The target was a protein from Eubacteriales annotated as a predicted transcriptional regulator, possibly just one domain of it. Its site was a patch of helices and loops, and the binder was a 119-residue nanobody (VHH).

Target sequence: MAISYKKLWKMLIDKDLSKTELTRIAGLSTNAMAKLGRNEDVRVTTLEKLCTTLDCKLDDIVEFIPDQQQSERGD

Starting nanobody: EVQLVESGGGLVQPGGSLRLSCAASGRTSSLVRVGWFRQAPGQEREFVALISSFGDRTDYSDSAKGRFTISRDNAKNTVYLQMNSLKPEDTGVYFCAAAPIGSREYSYWGQGTQVTVSS

The predicted pose of the binder on its target:
Amino acid sequence: MAISYKKLWKMLIDKDLSKTELTRIAGLSTNAMAKLGRNEDVRVTTLEKLCTTLDCKLDDIVEFIPDQQQSERGD
Amino acid sequence: EVQLVESGGGLVQPGGSLRLSCAASGRTSSLVRVGWFRQAPGQEREFVALISSFGDRTDYSDSAKGRFTISRDNAKNTVYLQMNSLKPEDTGVYFCAAAPIGSREYSYWGQGTQVTVSS
Repeated sequence: MAISYKKLWKMLIDKDLSKTELTRIAGLSTNAMAKLGRNEDVRVTTLEKLCTTLDCKLDDIVEFIPDQQQSERGD
Repeated sequence: EVQLVESGGGLVQPGGSLRLSCAASGRTSSLVRVGWFRQAPGQEREFVALISSFGDRTDYSDSAKGRFTISRDNAKNTVYLQMNSLKPEDTGVYFCAAAPIGSREYSYWGQGTQVTVSS
């Protein structure tokens, strides 16, 4: 089971919002944003910050891809 | 900045229908939520419906459920409130409101459109 944040990046493109702006507004660390970009595990609190900032639910930004193992530990 | 302009209000008989429009202009890409609120004379402004700008999430007040539908047309930067089975209790000024990214509060408000449901 692998994790994908593809939905998140599509939302940013649709709203003309950069990763840098999202990082600032959501209060994310640069390390957390880098992990998101690499489709790696992040802390649940990182996901909470994203959903609150974007006024969305977790399944709007995270997707699980079958037959893949978790590849990296969180922050 | 964002400007919101409501339209579509009017006088309608009980049981009738109206469709309200909320046209947004300016930096509309910064918005995460659009909602409708209403206020009767001498009453507090109350929530009616909302739609999330990033998803298909909608929510309604108990009085609106089953009768009202919120929707949006992204090409026109417009949010609609379809109001069916209108009752005299629905009478009031209807306001469109929008929340920017990162805010839990509605920061932009329109001037309102009057809806009157009367025989």

On the target, the site comprised Met11, Lys15, Glu21, Arg24, Ile25, Thr52, Thr53, Leu54, Asp59 and Asp60 in helices, and Asp16, Leu17, Asp55, Cys56 and Lys57 in loops. Numbering runs sequentially along each chain and follows no antibody scheme. All structures and outcomes here came from comparing computed models of the complex, and none was measured. The starting nanobody could not be placed reliably on the target. Each variant was made from the best design so far and compared with it.

With F54Y in CDR2, the complex was predicted to form about as readily as before. The edit added a hydroxyl to an aromatic ring, but neither form had a dependable placement, so no contacts could be assigned. The starting design was kept.

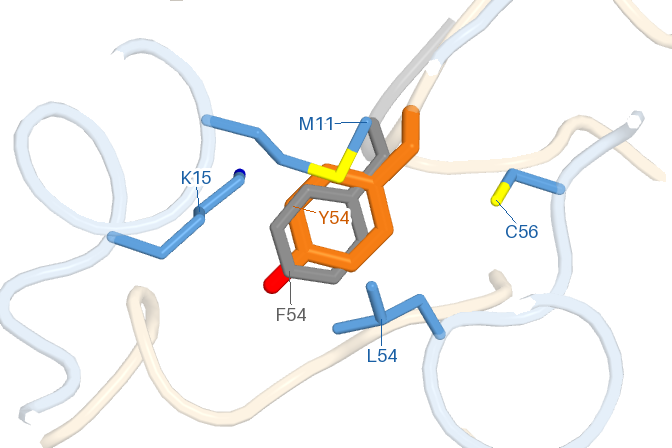
F54Y near target Met11, Lys15, Leu54 and Cys56, with the old side chain in gray, the new one in orange and the target's residues in blue. Only one of the repeated predictions is pictured each time, with dashes for its possible hydrogen bonds; some don't hold up in repeat predictions, and the text doesn't count them.

Where R57K was made, also in CDR2, predicted affinity was roughly preserved. Lysine retained the positive charge of arginine, and the binder's position remained uncertain. The edit was not carried forward.

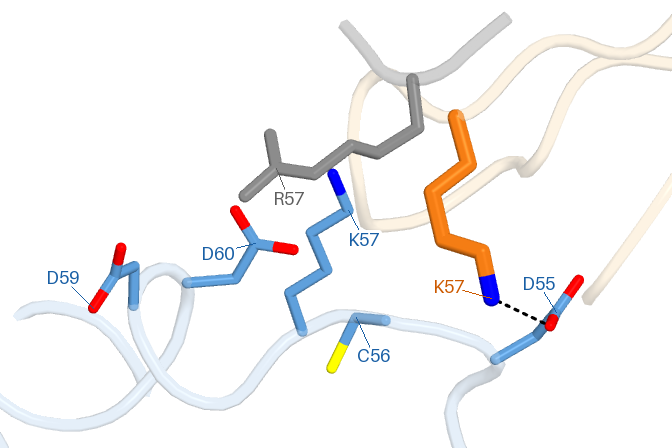
R57K with target Asp55, Cys56, Lys57, Asp59 and Asp60.

Against the target, the L31F+F54L+R57K variant was predicted to perform worse than the best design so far when made together with G102L in CDR3. These edits added a ring to CDR1, removed one from CDR2 and put a side chain on a glycine. With no trustworthy model of either complex, the loss could not be traced to any one of them, and all were dropped.

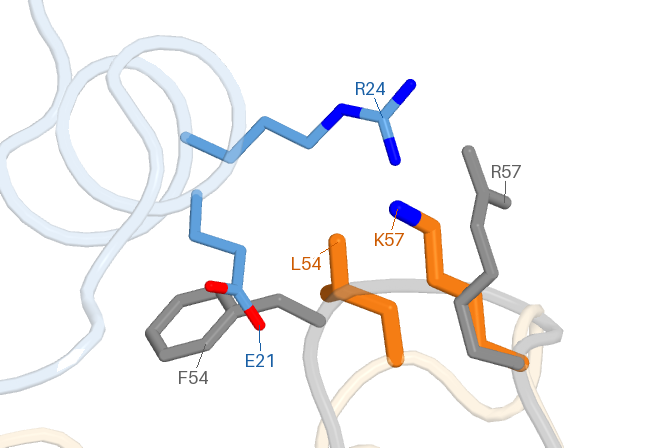
F54L and R57K with target Glu21 and Arg24, the old binder overlaid on the new pose.

Swapping in V32L+I101T+G102S left a weaker predicted binder. Position 32 in CDR1 grew larger while the CDR3 pair became more polar. No reliable interface emerged to explain the decline, and the variant was set aside.

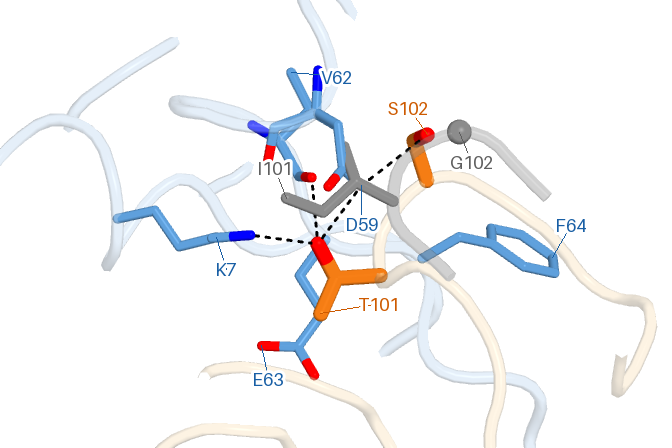
I101T and G102S with target Lys7, Asp59, Val62, Glu63 and Phe64, the old binder overlaid on the new pose.

When V32H was introduced, modelled binding was weakened. A small hydrophobic side chain in CDR1 gave way to a polar ring, but the docking was too uncertain to show why that hurt. Val32 stayed.

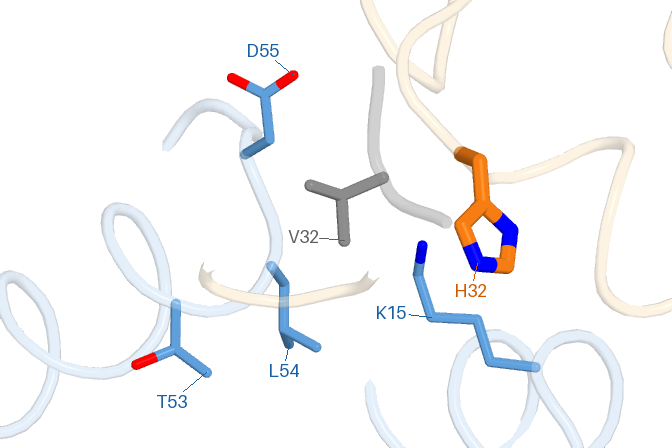
V32H with target Lys15, Thr53, Leu54 and Asp55.

With S29I in CDR1, the complex was expected to form less readily. Isoleucine traded a hydrogen-bonding hydroxyl for hydrophobic bulk. There were again no dependable contacts to account for the result, and Ser29 was retained.

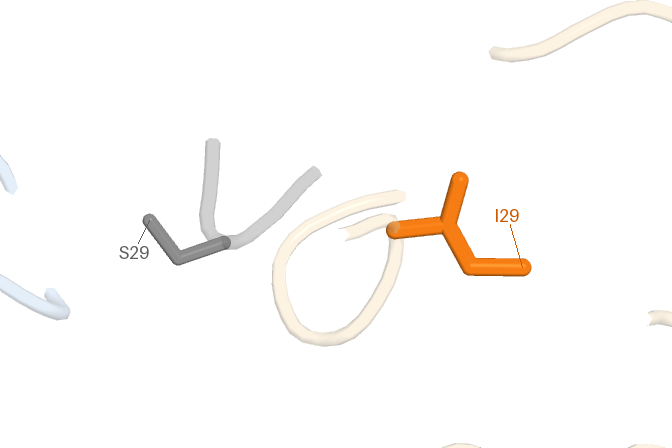
S29I, with the old binder overlaid on the new pose and no target residue close enough to draw.

Where R33V+F54Q+R104Y was made, predicted affinity slipped. The variant removed positive charges from CDR1 and CDR3 and replaced a CDR2 ring with an amide. It still lacked a well-defined position on the target, so the cause stayed unclear and the starting design remained the best so far.

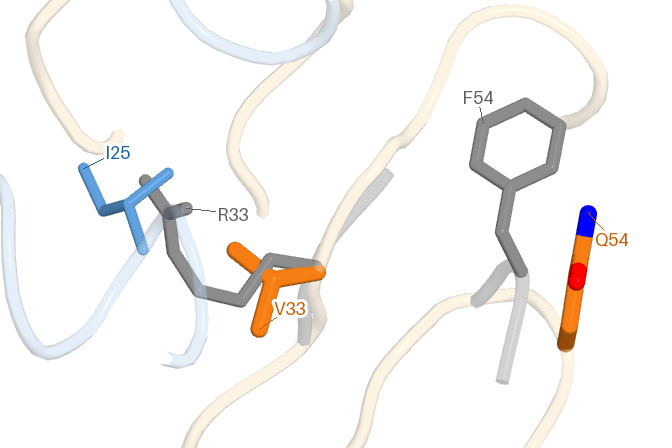
F54Q and R33V with target Ile25, the old binder overlaid on the new pose.

The S52R+S53W+I101L variant was predicted to perform better than the best design so far, and it settled into a definite pose. In CDR2, the binder's Arg52 lay against target Asp55 and formed a salt bridge with it, while Trp53 hydrogen-bonded to target Asp14 and rested against Asp14 and Lys15. In CDR3, Leu101 met target Leu17 and Leu54.

The chemistry was complementary: a long basic side chain reached a carboxylate, a broad ring lay against a lysine, and a leucine joined other leucines. The edits arrived together, so none could be credited alone. All three were carried forward.

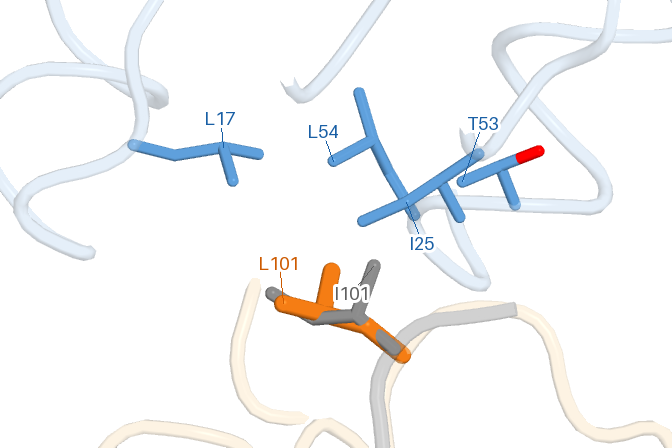
I101L with target Leu17, Ile25, Thr53 and Leu54.

Swapping in G55S in CDR2 gave a stronger predicted binder. The glycine had only grazed target Asp60, whereas the serine sat against target Cys56. The surrounding contacts shifted too. Hydrogen bonds to target Lys15 now came from the backbone of binder Trp53 and Phe54, replacing those from the backbone of Ser29 and Leu31. Phe54 gained contact with target Leu17, while binder Arg33 stopped packing against target Asp55.

Serine is less flexible than glycine, and it may have steadied CDR2 in a shape that fitted the site more closely. The edit was kept.

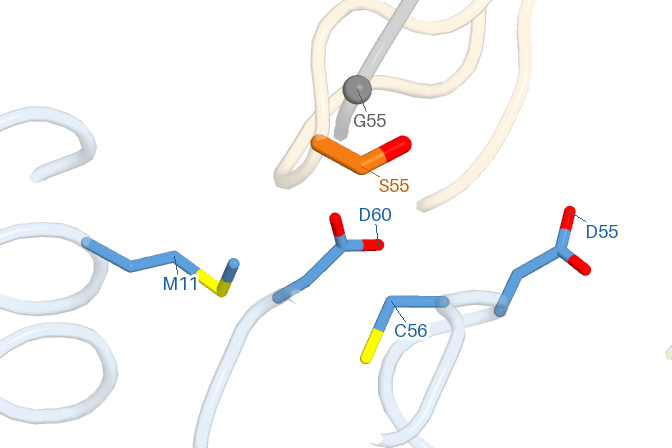
G55S with target Met11, Asp55, Cys56 and Asp60.

When S30F+V32G+F54Y+S107A was introduced, modelled binding improved. In CDR1, Ser30 had made no lasting contact, but Phe30 spread across target Leu17, Glu21 and Ile25, a largely hydrophobic surface suited to a ring. Gly32 gave up the contacts that valine had made with target Leu54 and Asp55. Tyr54 kept the phenylalanine's place against target Met11, Lys15, Leu17 and Leu54, though without its backbone hydrogen bond to Lys15. Position 107 in CDR3 made no stable contact in either form.

Elsewhere, binder Ser29 gained hydrogen bonds to the backbone of target Lys15 and Asp16, and binder Ser55 to the backbone of target Asp55. The salt bridge between binder Asp56 and target Lys15 disappeared. The new packing and hydrogen bonds plausibly outweighed the losses, but the share of each edit was unknown. The whole set was carried forward.

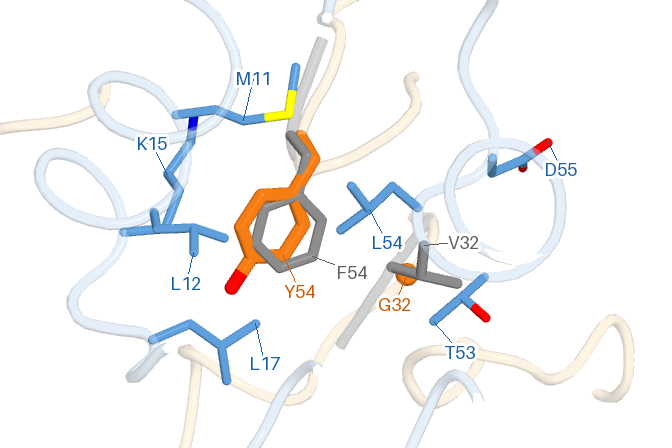
F54Y and V32G with target Met11, Leu12, Lys15, Leu17, Thr53, Leu54 and Asp55.

With R52F+Y54R+S55F, the complex was predicted to form far less readily, and the binder no longer had a reliable pose. Phe52 could not replace the arginine's salt bridge to target Asp55. Arg54 put a positive charge where tyrosine had lain among hydrophobic residues and target Lys15. Phe55 brought a bulky ring to a spot where serine had touched target Cys56 and hydrogen-bonded to the Asp55 backbone. Any of these mismatches could have contributed, and the variant was discarded.

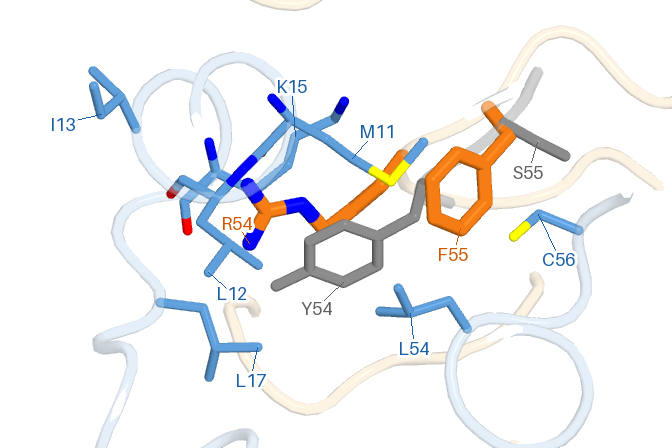
Y54R and S55F with target Met11, Leu12, Ile13, Lys15, Leu17, Leu54 and Cys56, the variant overlaid on the earlier design's pose.

Where Y54L was made, predicted affinity fell sharply. Leucine still touched target Met11, Lys15 and Leu54 but no longer reached Leu17. The hydrogen bonds from binder Ser29 and Ser55 to the target backbone were also lost, and a new one from binder Asn74 to target Lys15 did not compensate. Hydrophobicity alone was apparently insufficient here: the ring's reach and flat shape may have helped to seat the neighboring loops. Tyr54 stayed.

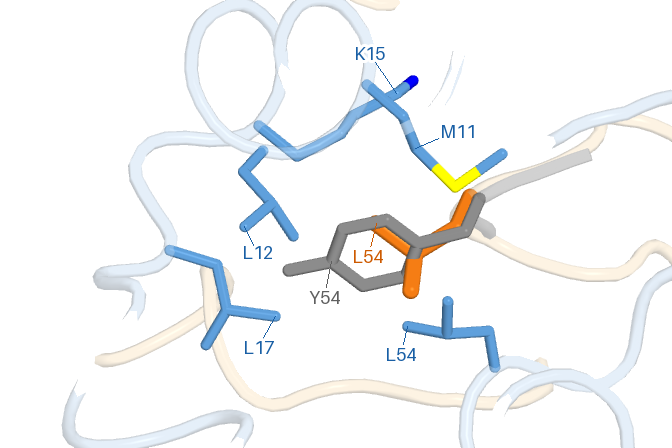
Y54L with target Met11, Leu12, Lys15, Leu17 and Leu54.

The R33N variant was predicted to perform far worse than the best design so far. In CDR1, Arg33 had formed a salt bridge with target Asp55, and with the shorter, neutral asparagine the binder's placement became uncertain. Because this was a lone edit, it suggested that Arg33 mattered even though binder Arg52 could pair with the same aspartate. The arginine was retained.

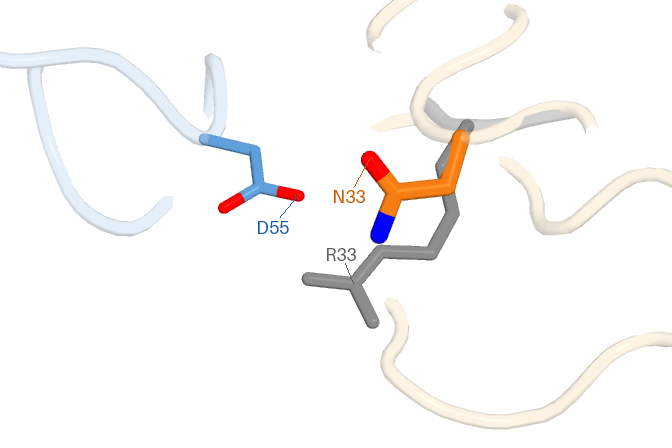
R33N with target Asp55, the variant overlaid on the earlier design's pose.

Swapping in A99T in CDR3 produced a stronger predicted binder. Neither alanine nor threonine made lasting contact with the target, and the only change at the interface was the loss of a hydrogen bond between the backbones of binder Gly102 and target Thr53. The contacts did not explain the gain, although an effect on the shape of CDR3 was possible. The edit was carried forward.

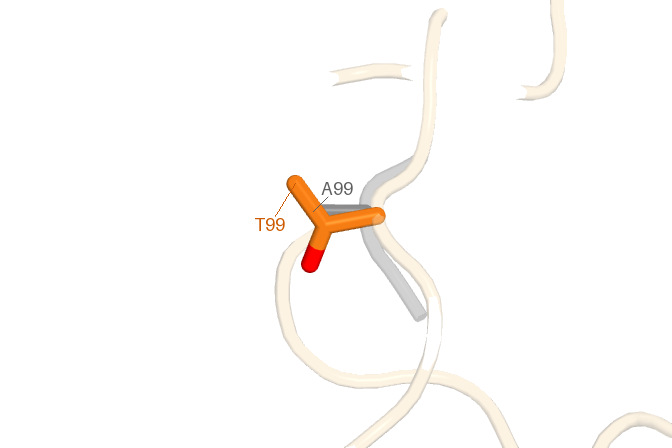
A99T, with no target residue close enough to draw.

When S55T+R57L+L101D was introduced, modelled binding was greatly weakened and no dependable pose remained. Binder Arg57 had rested against target Lys57 and formed salt bridges with Asp59 and Asp60, which leucine could not do. Leu101 had nestled among target Leu17, Ile25, Thr53 and Leu54, where burying an aspartate would probably be costly. Thr55 kept a hydroxyl but added a branch at the position beside target Cys56. The effects could not be separated, and none of the edits was kept.

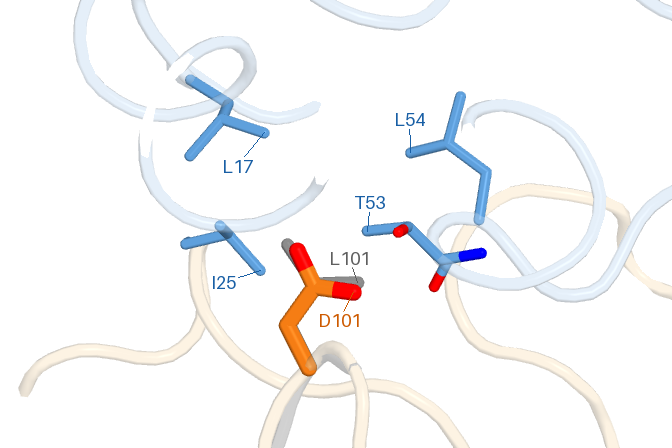
L101D with target Leu17, Ile25, Thr53 and Leu54, the variant overlaid on the earlier design's pose.

With Y54W, the complex was expected to form less readily. Tryptophan kept the tyrosine's partners on the target and also reached Leu12. However, the backbone of binder Trp53 lost its hydrogen bond to target Lys15, and Leu101 lost contact with target Leu17. The larger ring seemed to gain surface at its neighbors' expense. Taken with the leucine result, this pointed to a preference for a ring of intermediate size, and Tyr54 remained.

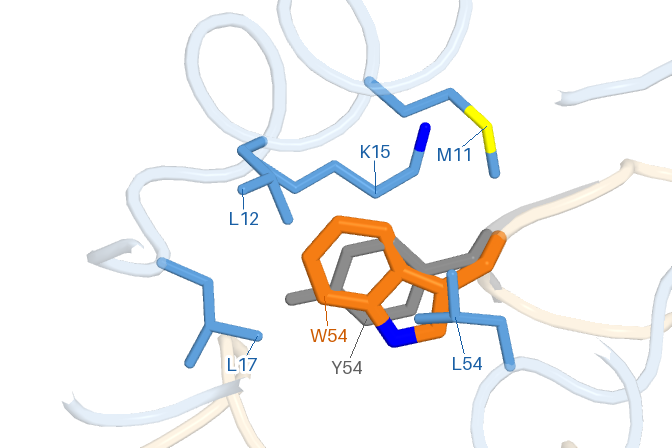
Y54W with target Met11, Leu12, Lys15, Leu17 and Leu54.

Where G102Y was made in CDR3, predicted affinity dropped steeply and the pose became unreliable. Glycine had only brushed target Ile25 and Thr53. There may have been no room for a large side chain, or the loop may have needed glycine's backbone freedom. That would also fit the earlier variants carrying leucine or serine here, though those included other edits and had no clear pose. Gly102 was kept.

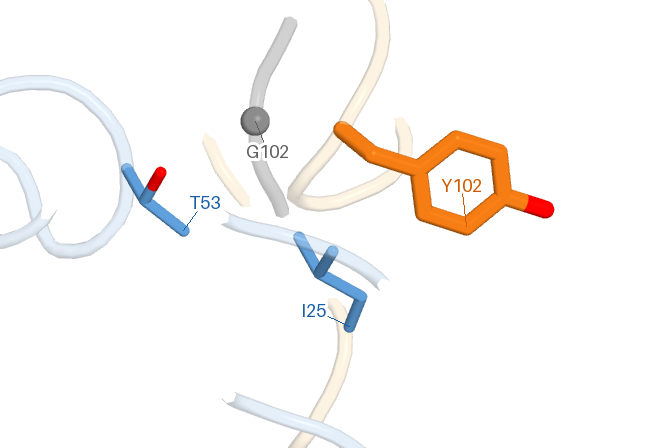
G102Y with target Ile25 and Thr53.

The best design overall carried S30F+V32G+S52R+S53W+F54Y+G55S+A99T+I101L+S107A. It was predicted to bind far better than the starting nanobody, with a confidently modelled interface.

Final nanobody: EVQLVESGGGLVQPGGSLRLSCAASGRTSFLGRVGWFRQAPGQEREFVALIRWYSDRTDYSDSAKGRFTISRDNAKNTVYLQMNSLKPEDTGVYFCAATPLGSREYAYWGQGTQVTVSS

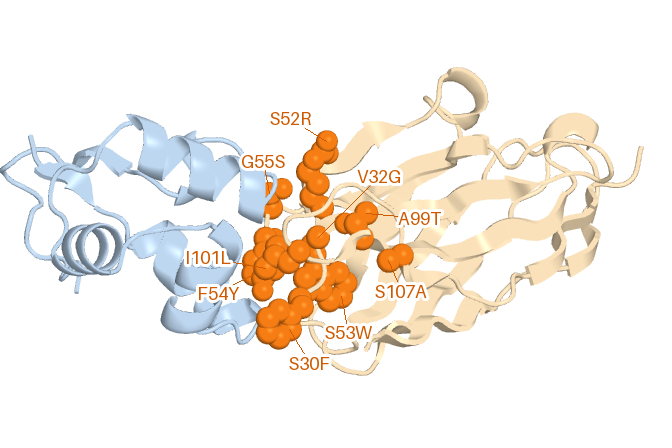
The whole final complex, with the target in pale blue, the binder in pale orange and the side chains that differ from the start as orange spheres.

For this target, the predictions favored covering a hydrophobic patch and matching the acidic residues beside it. On the patch, binder Tyr54 lay against target Met11, Lys15, Leu17 and Leu54, Phe30 against Leu17, Glu21 and Ile25, and Leu101 against Leu17, Ile25, Thr53 and Leu54. Binder Arg33, Arg52 and Arg104 converged on target Asp55, with Arg104 also hydrogen-bonding to the Thr52 backbone, while Arg57 paired with Asp59 and Asp60. Small polar side chains at binder positions 29 and 55 hydrogen-bonded to the target backbone, and Trp53 held target Lys15 through packing and its own backbone. Framework Arg72 sat close to that lysine, a possible repulsion that went untested.

Edits made alone gave the firmest guidance: the models preferred tyrosine to leucine or tryptophan at binder position 54, arginine at 33, serine at 55, glycine at 102 and, for unclear reasons, threonine at 99. They argued against neutralizing Arg33, shrinking or enlarging the ring at 54, and adding bulk at 102. Less certainly, because those edits came in groups, they also disfavored placing a charge on the hydrophobic patch, enlarging Ser55, or removing the arginines at 52 and 57.